Worked problems on an antibody against the Ribonuclease P protein

The target is the protein component of Ribonuclease P from Desulfobulbaceae, possibly one domain of it: MQRFGQQNSGRLRKTREFNRVYRNGARLYGKGFTLVYLQDEQSGSRFSASRLGISVPRKVGNAVQRNRIKRIIREAFRLHREVFPQGSDVVFTVRPGFPLTGMQAVRDAVAALTGSGGSR
The binder is an antibody Fv, given as its heavy-chain and light-chain variable domains. It starts as: VH: QVQLVQSGAEVKKPGASVKLSCKASGYISDSDYAHWVRQAPGQSLEWLGWINIKYGVTQYSQKFQDRVTITRDTSARTSYMELSSLRSGDTAVYFCARQRNRNGRGELQYWGKGTLVTVSS VL: DIQMTQSPDSLAVSLGERATINCKSSQSIEEDMMFGYGLAWYQQKPGQPPKVLIYWGSTRFSGVPDRFSASGSGTDFTLTISSLQAADVAVYYCHQFDGEHATFGQGTKVEIK

Computed backbone of the complex, before any changes:
Amino acid sequence: MQRFGQQNSGRLRKTREFNRVYRNGARLYGKGFTLVYLQDEQSGSRFSASRLGISVPRKVGNAVQRNRIKRIIREAFRLHREVFPQGSDVVFTVRPGFPLTGMQAVRDAVAALTGSGGSR
Amino acid sequence: QVQLVQSGAEVKKPGASVKLSCKASGYISDSDYAHWVRQAPGQSLEWLGWINIKYGVTQYSQKFQDRVTITRDTSARTSYMELSSLRSGDTAVYFCARQRNRNGRGELQYWGKGTLVTVSS
Amino acid sequence: DIQMTQSPDSLAVSLGERATINCKSSQSIEEDMMFGYGLAWYQQKPGQPPKVLIYWGSTRFSGVPDRFSASGSGTDFTLTISSLQAADVAVYYCHQFDGEHATFGQGTKVEIK
Repeated sequence: MQRFGQQNSGRLRKTREFNRVYRNGARLYGKGFTLVYLQDEQSGSRFSASRLGISVPRKVGNAVQRNRIKRIIREAFRLHREVFPQGSDVVFTVRPGFPLTGMQAVRDAVAALTGSGGSR
Repeated sequence: QVQLVQSGAEVKKPGASVKLSCKASGYISDSDYAHWVRQAPGQSLEWLGWINIKYGVTQYSQKFQDRVTITRDTSARTSYMELSSLRSGDTAVYFCARQRNRNGRGELQYWGKGTLVTVSS
Repeated sequence: DIQMTQSPDSLAVSLGERATINCKSSQSIEEDMMFGYGLAWYQQKPGQPPKVLIYWGSTRFSGVPDRFSASGSGTDFTLTISSLQAADVAVYYCHQFDGEHATFGQGTKVEIK
């Protein structure tokens, strides 16, 4: 059951929250992952922080590998929230062959998708 | 209501480059993907690459990655495809298409009418 | 890149009869609404750009008659026209998108016998 304090952590936790993003969100396609993001009416304001959900299916790897992937993604979001879609509920969805091995690599890959890596 | 208007036919010599344009009119999202697809006379469809209109991120077919460059001008609602080092096998109709970036859909819903590029020596 | 191979290359079918077009991929195709991945089918008539018929492997695009259906999973996919009409004479393409790359089958020409 969700509590007020957990919403302030910047995490999506409930299946309903993930499904809302999947149904309505836009996609940014990375190598081995997709960002699905939905600007919430509440999250669309300048004062709303983005929230992050992470989906790493069992087919991606064993529990140790999947937890490591979740950790580097959470760390990238915590330290570099500015490169992620703003004012949005964001689901970071990982697929087999995910090539990123550290927080900095995740940050750089996300920045490339959101234009923080510049335009041509 | 969405229309993709492509630039006119081109005749080129081998070794030259060509840059084609595709302008969108009607209600279209900057978050959409523009794809470029070609078709030689009597032949199948061949995907060249895509660009995200809003962010300018690209992906290219492995076959064409050394010769194709896809760009866009968001304010003009236009994507461009440039193919360099032309050879006779590049004679084809070049289509632009738009993939709407909504609800997890990946199909190419909107297509331009195509631009004929003829490469002859 | 995933290679998409269609069979047959051409097909002649009598009016009102069933036309079946097969598409085989070199690797398994994920149908995934979370990522927006999947298989699509297109119809192309002479002098025209392609038009989408089917997306997500089996979902009919708006306005497509119900005589068009599609099925399959993994590496084997089928487009079926249950009762061929004159307006269905065209070339049909399968197409896959995996977020990174897209590829088309070589096409299947459908004619009236």

Residues are numbered sequentially along each chain shown, not by an antibody scheme. All structures and binding outcomes here are the output of a prediction model; nothing has been measured.

The site centers on the target strand A26 to Y29. Beside it lie a helix carrying F18, N19, Y22 and R23, a second helix ending in A112, L113 and T114, and the basic residues K31, K59 and R95. It is therefore a mix of greasy and aromatic surface, positive charge and exposed backbone. Each step tests one or two replacements on the working design, the best so far. Replacements are kept only if the predicted complex is stronger.

Step 1. Q: Heavy-chain Y33, in CDR-H1, packs against target Y29, and its side chain hydrogen-bonds to the backbone of R27. Light-chain F35, in CDR-L1, packs on T34 and T93, while its backbone hydrogen-bonds to Y29. What does Y to R at heavy-chain position 33, together with F to L at light-chain position 35, do to the strength of the complex?
A: It is predicted to weaken it, so both are dropped. R33 keeps the contacts of Y33, while L35 loses T93. The extra positive charge near target R27 may hurt, but the pair cannot be separated.

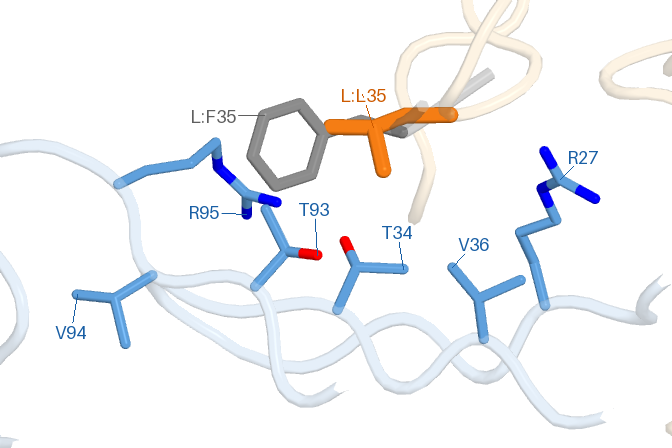
Light-chain F to L at position 35, near target residues R27, T34, T93 and R95; the old side chain is gray, the new one orange and the target blue. These views use one predicted model apiece and draw its polar contacts as dashes; some don't hold up in repeat predictions, and the text doesn't count them.

Step 2. Q: Heavy-chain Y55, in CDR-H2, packs on target L28 and T114. If you have time, could you check whether Y to W at position 55 gives the target a stronger partner than the working design?
A: No, the predicted partner is an equivalent one, and Y55 stays. W55 still packs on T114 but trades L28 for G115. One large aromatic probably does much the same job as another here.

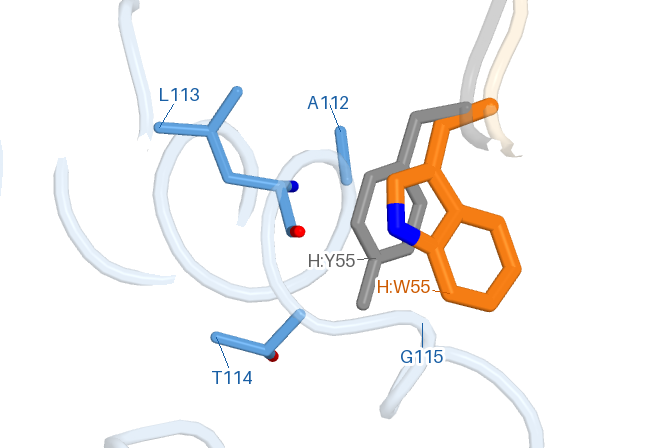
Heavy-chain Y to W at position 55, with the old binder laid onto the new pose, near target residues A112, L113, T114 and G115.

Step 3. Q: Heavy-chain V57, also in CDR-H2, packs on target L113. Is it true, as my colleague thinks, that the variant with V to A at position 57 binds the target more poorly than the working design?
A: No, it is predicted to bind more strongly, and A57 joins the working design. The smaller side chain has no lasting contact of its own, yet heavy-chain W50 now packs on Y29. Less bulk at 57 may let the neighboring loop settle better.

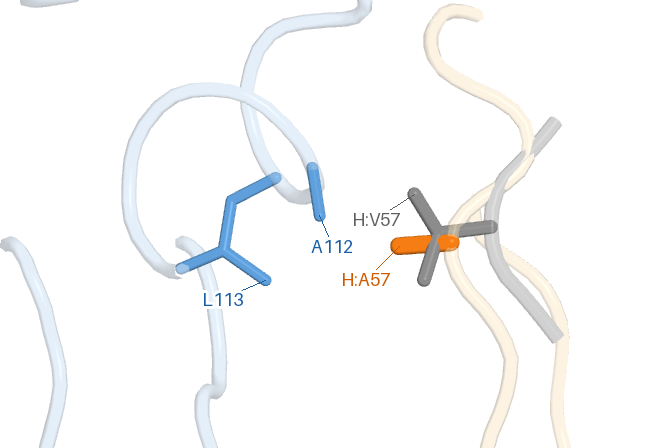
Heavy-chain V to A at position 57, near target residues A112 and L113.

Step 4. Q: Light-chain M33, in CDR-L1, has no lasting target contact in the current model. Suppose someone swapped in M to E at position 33. Would that be an upgrade for binding?
A: No, the prediction is more of a wash, and M33 stays. E33 touches nothing steadily either. Nearby light-chain E30 gains a salt bridge with target K59, but that brings no predicted benefit overall.

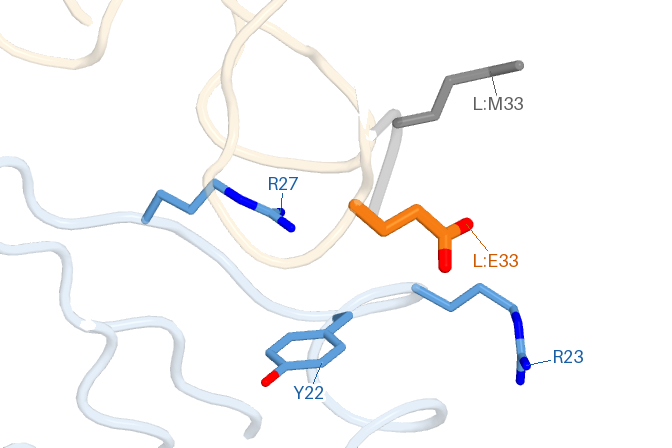
Light-chain M to E at position 33, near target residues Y22, R23 and R27.

Step 5. Q: Heavy-chain Y33 packs on target Y29 and its side chain hydrogen-bonds to the backbone of R27 and Y29. Light-chain F35 now packs on Y22. What does Y to H at heavy-chain position 33, with F to P at light-chain position 35, do to the strength of the complex?
A: Nothing notable is predicted, and neither is kept. H33 still packs on Y29 but loses the hydrogen bonds, and P35 has no steady contact. Packing on Y29 may matter more at position 33 than those bonds do.

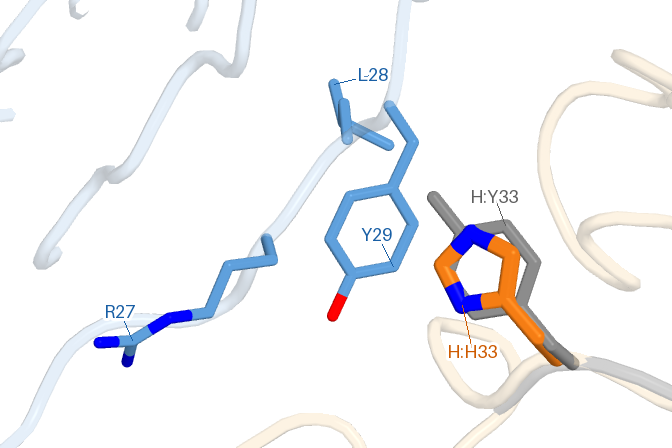
Heavy-chain Y to H at position 33, near target residues R27, L28 and Y29.

Step 6. Q: Heavy-chain N101, in CDR-H3, packs on target A26 and R27, and its side chain hydrogen-bonds to the backbone of R27. Light-chain G99, in CDR-L3, only grazes Y29, G30 and R95. If you have time, could you check whether N to L at heavy-chain position 101, with G to Q at light-chain position 99, gives the target a stronger partner than the working design?
A: No, a far weaker one is predicted, and both are dropped. The binder shifts on the target. L101 keeps A26 and a backbone-to-backbone bond with R27, but its greasy side chain cannot replace the lost side-chain bond. Heavy-chain Y33, W50 and Q99 also lose contacts. The light-chain change may share the blame.

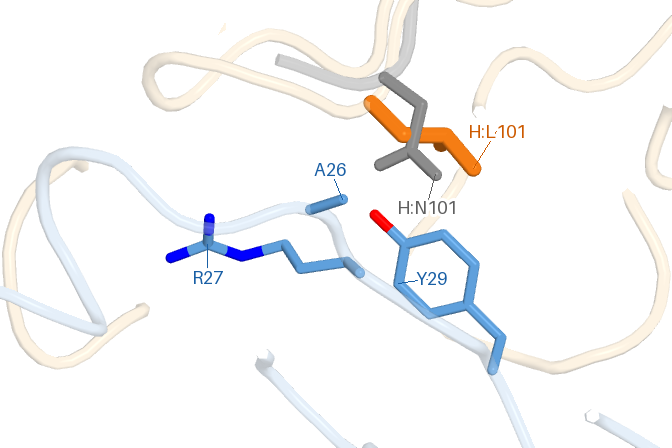
Heavy-chain N to L at position 101, near target residues A26, R27 and Y29.

Step 7. Q: Heavy-chain S31, in CDR-H1, lightly touches target Y37, while N101 holds A26 and R27 as before. Is it true, as my colleague thinks, that the variant with S to Y at position 31 and N to E at position 101 binds the target more poorly than the working design?
A: Yes, the prediction agrees with your colleague, and both are dropped. Y31 makes no steady contact. E101 keeps A26 and hydrogen-bonds to Y37, but gives up R27. Losing that anchor is a likely cause, though the two changes are not tested apart.

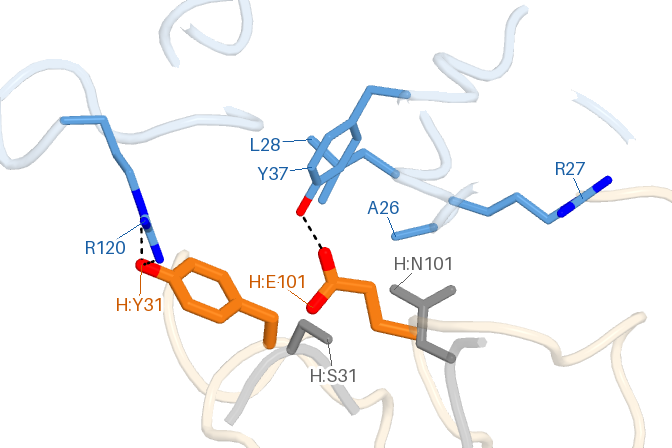
Heavy-chain S to Y at position 31 and N to E at position 101, near target residues A26, R27 and Y37.

Step 8. Q: Suppose someone swapped in N to Q at heavy-chain position 101, where N101 packs on target A26 and R27 and its side chain bonds to the R27 backbone. Would that be an upgrade for binding?
A: No, it is predicted to be more of a wash, and N101 stays. Q101 reproduces every one of those contacts. It carries the same amide group on a slightly longer side chain, which probably explains the even result.

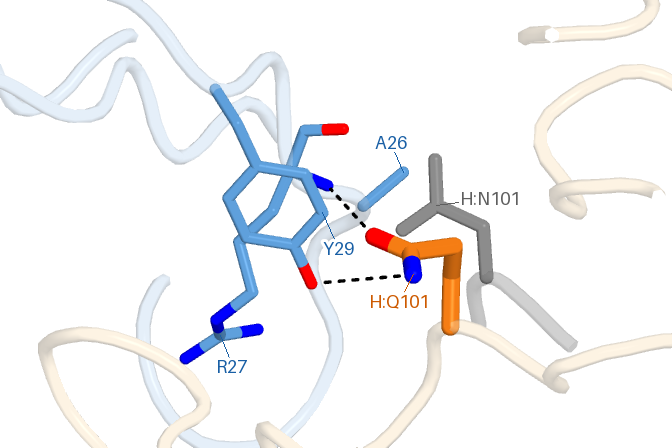
Heavy-chain N to Q at position 101, near target residues A26, R27 and Y29.

Step 9. Q: Heavy-chain A57 has no steady target contact, while light-chain F97, in CDR-L3, packs on target Y29. What does A to M at heavy-chain position 57, with F to V at light-chain position 97, do to the strength of the complex?
A: It is predicted to weaken it, and both are dropped. M57 regains packing on L113, but V97 loses Y29. Swapping an aromatic ring for a small side chain there may be costly, and bulk at 57 may be too; the pair does not say which.

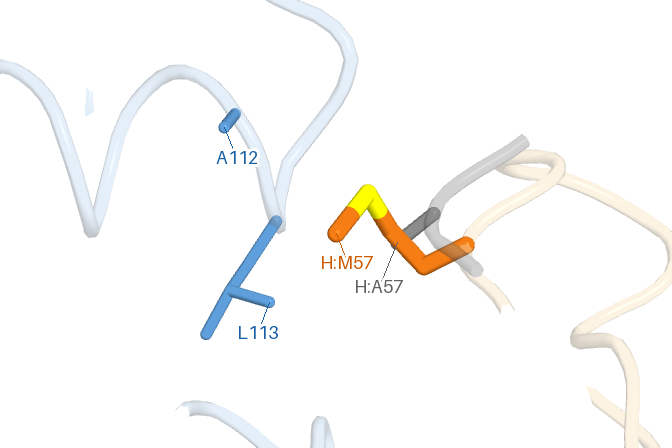
Heavy-chain A to M at position 57, near target residues A112 and L113.

Step 10. Q: Heavy-chain Y55 packs on target L28, L113 and T114. If you have time, could you check whether Y to Q at position 55 gives the target a stronger partner than the working design?
A: No, a weaker one is predicted, and Y55 stays. Q55 merely brushes the same residues and G115. A polar side chain without a ring is probably a poor match for this largely greasy patch.

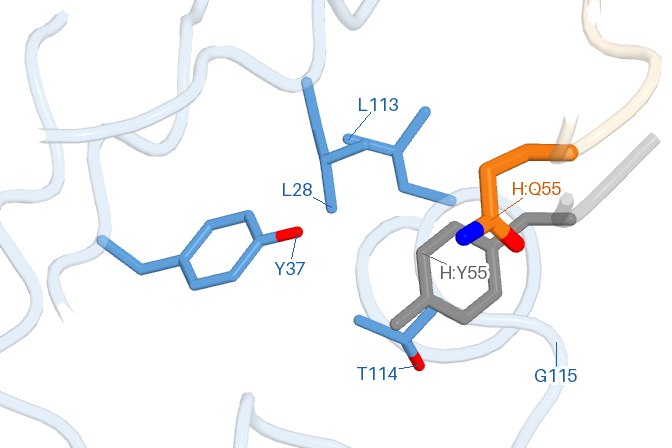
Heavy-chain Y to Q at position 55, near target residues L28, Y37, L113 and T114.

Step 11. Q: Heavy-chain Y33 packs on target Y29 and its side chain bonds to the backbone of R27 and Y29; light-chain G99 grazes Y29, G30 and R95. Is it true, as my colleague thinks, that the variant with Y to W at heavy-chain position 33 and G to D at light-chain position 99 binds the target more poorly than the working design?
A: Yes, and far more poorly, by the prediction; both are dropped. The model cannot place this variant reliably, so it offers no contacts to explain the loss or to say which change causes it.

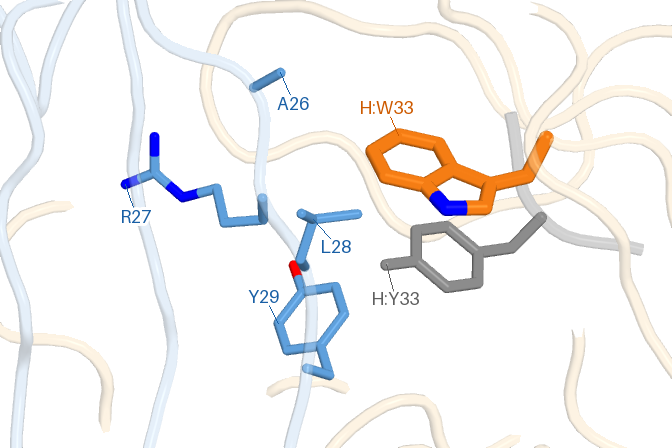
Heavy-chain Y to W at position 33, near target residues A26, R27, L28 and Y29.

Step 12. Q: Heavy-chain Y55 packs on target L28, L113 and T114, while light-chain G38, in CDR-L1, has no steady contact. Suppose someone swapped in Y to F at heavy-chain position 55 and G to P at light-chain position 38. Would that be an upgrade for binding?
A: Yes, a predicted upgrade, and both join the working design. F55 keeps L28 and T114 and adds Y37; P38 still touches nothing steadily. Light-chain E30 and D32 gain salt bridges with K59 and R27, while E100 loses its contacts with G32 and R95. A greasier ring suits the patch at 55, but the credit cannot be divided.

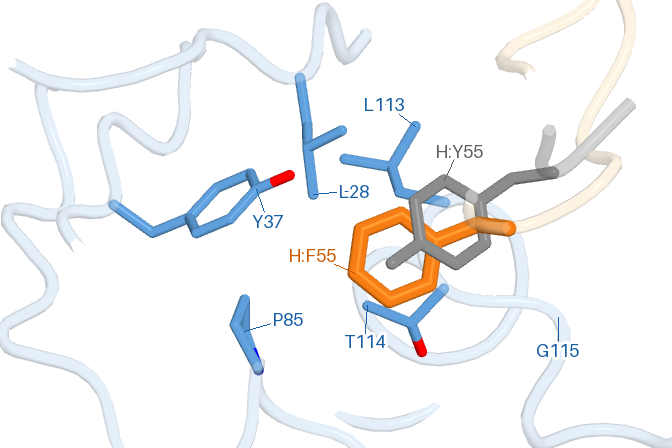
Heavy-chain Y to F at position 55, near target residues L28, Y37, L113 and T114.

Step 13. Q: Heavy-chain Y33 packs on target Y29 and its side chain bonds to the R27 backbone. Light-chain E30, in CDR-L1, forms a salt bridge with K59 and packs on R95 and P96. What does Y to F at heavy-chain position 33, with E to L at light-chain position 30, do to the strength of the complex?
A: Nothing notable is predicted, and neither is kept. F33 holds on to Y29 without the hydrogen bond, and L30 keeps only R95. Neither lost polar contact seems essential, unless one change masks the other.

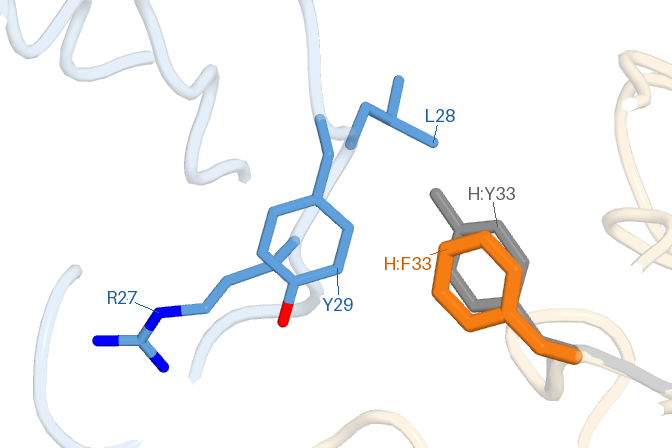
Heavy-chain Y to F at position 33, near target residues R27, L28 and Y29.

Step 14. Q: Heavy-chain R102, in CDR-H3, skims target N24, G25 and L38. If you have time, could you check whether R to K at position 102 gives the target a stronger partner than the working design?
A: No, an equivalent one is predicted, and R102 stays. K102 skims N24, G25 and A26. The positive charge is preserved and the contacts are slight either way, which fits the small effect.

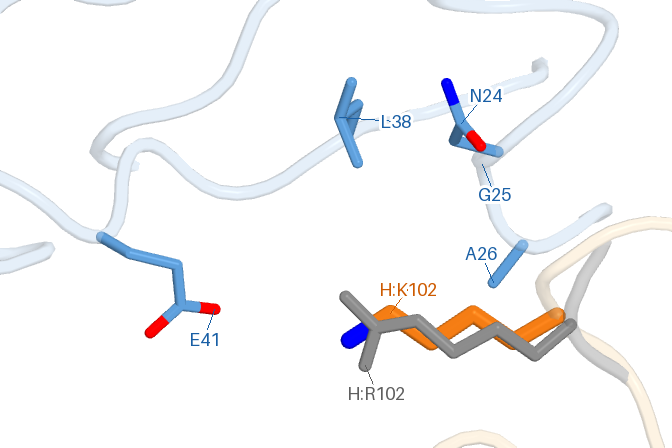
Heavy-chain R to K at position 102, near target residues N24, G25, A26 and L38.

Step 15. Q: Light-chain A102, in CDR-L3, has no steady target contact. Is it true, as my colleague thinks, that the variant with A to W at position 102 binds the target more poorly than the working design?
A: No, it is predicted to bind more strongly, and W102 joins the working design. The new side chain packs on Y29, as heavy-chain W50 does again, and light-chain D32 now hydrogen-bonds to Y22. A large aromatic probably gains by covering Y29, where alanine is too small to reach.

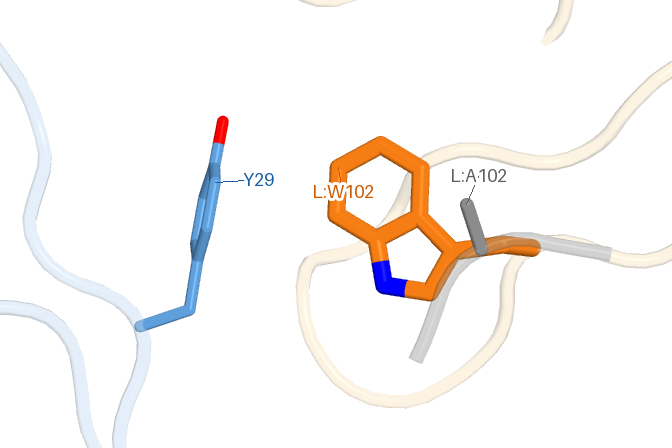
Light-chain A to W at position 102, near target residue Y29.

Step 16. Q: Heavy-chain Y33 packs on target R27 and Y29, and its side chain bonds to the backbone of both. Suppose someone swapped in Y to L at position 33. Would that be an upgrade for binding?
A: No, the prediction is more of a wash, and Y33 stays. L33 still packs on Y29. Heavy-chain N103 gains contacts with N24, while Q99 loses its hydrogen bond to Y29. A greasy side chain seems enough here, even without a ring.

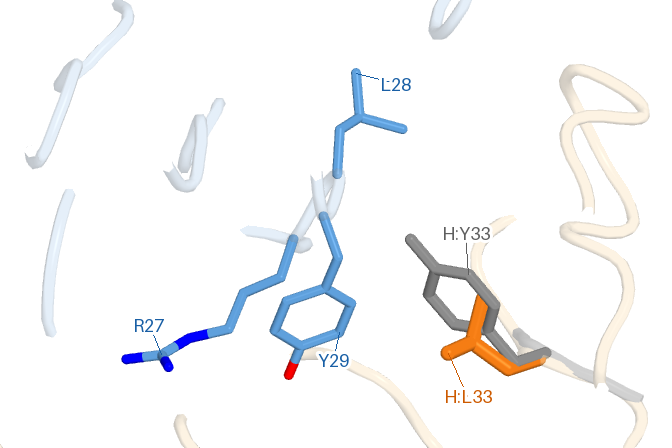
Heavy-chain Y to L at position 33, near target residues R27, L28 and Y29.

The best design is therefore the one reached at step 15, predicted to bind far better than the start. It carries Y to F at position 55 and V to A at position 57 in the heavy-chain, and G to P at position 38 and A to W at position 102 in the light-chain: VH: QVQLVQSGAEVKKPGASVKLSCKASGYISDSDYAHWVRQAPGQSLEWLGWINIKFGATQYSQKFQDRVTITRDTSARTSYMELSSLRSGDTAVYFCARQRNRNGRGELQYWGKGTLVTVSS VL: DIQMTQSPDSLAVSLGERATINCKSSQSIEEDMMFGYPLAWYQQKPGQPPKVLIYWGSTRFSGVPDRFSASGSGTDFTLTISSLQAADVAVYYCHQFDGEHWTFGQGTKVEIK

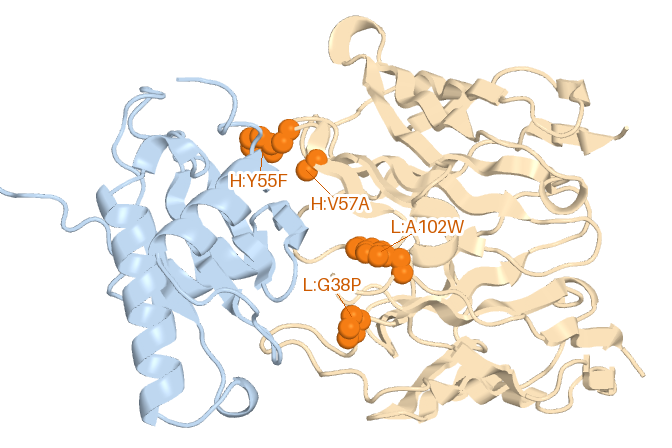
The whole final complex, with the target pale blue, the binder pale orange, and the side chains that differ from the start shown as orange spheres.

What does this target want from a binder? The predictions favor aromatic cover over Y29 and its neighbors. Light-chain position 102 gives the clearest case, since W improves on A by itself. Heavy-chain position 55 wants an aromatic ring against L28 and T114: Y and W come out even, Q alone is worse, and F is in the stronger design, though it arrives with P38.

Heavy-chain position 57 favors a small side chain. A beats V on its own, and the setback with M fits, although F97 is lost in the same step. Heavy-chain position 101 favors an amide that can reach the R27 backbone: N and Q are even, while L and E appear only in weaker pairs.

Heavy-chain position 33 is more forgiving. L matches Y alone, and H and F do so in pairs, all packing on Y29. R and W are best avoided there, with some doubt, because each is tested beside another change.

Acidic light-chain residues suit the target's basic patches: in the final model E30 pairs with K59, D32 with R27 and E100 with R95. No single one is shown to be essential, and the pair that removes E30 comes out even. Light-chain position 99 is best left as G for now, since both steps that change it fare far worse, each with a second change that may be responsible.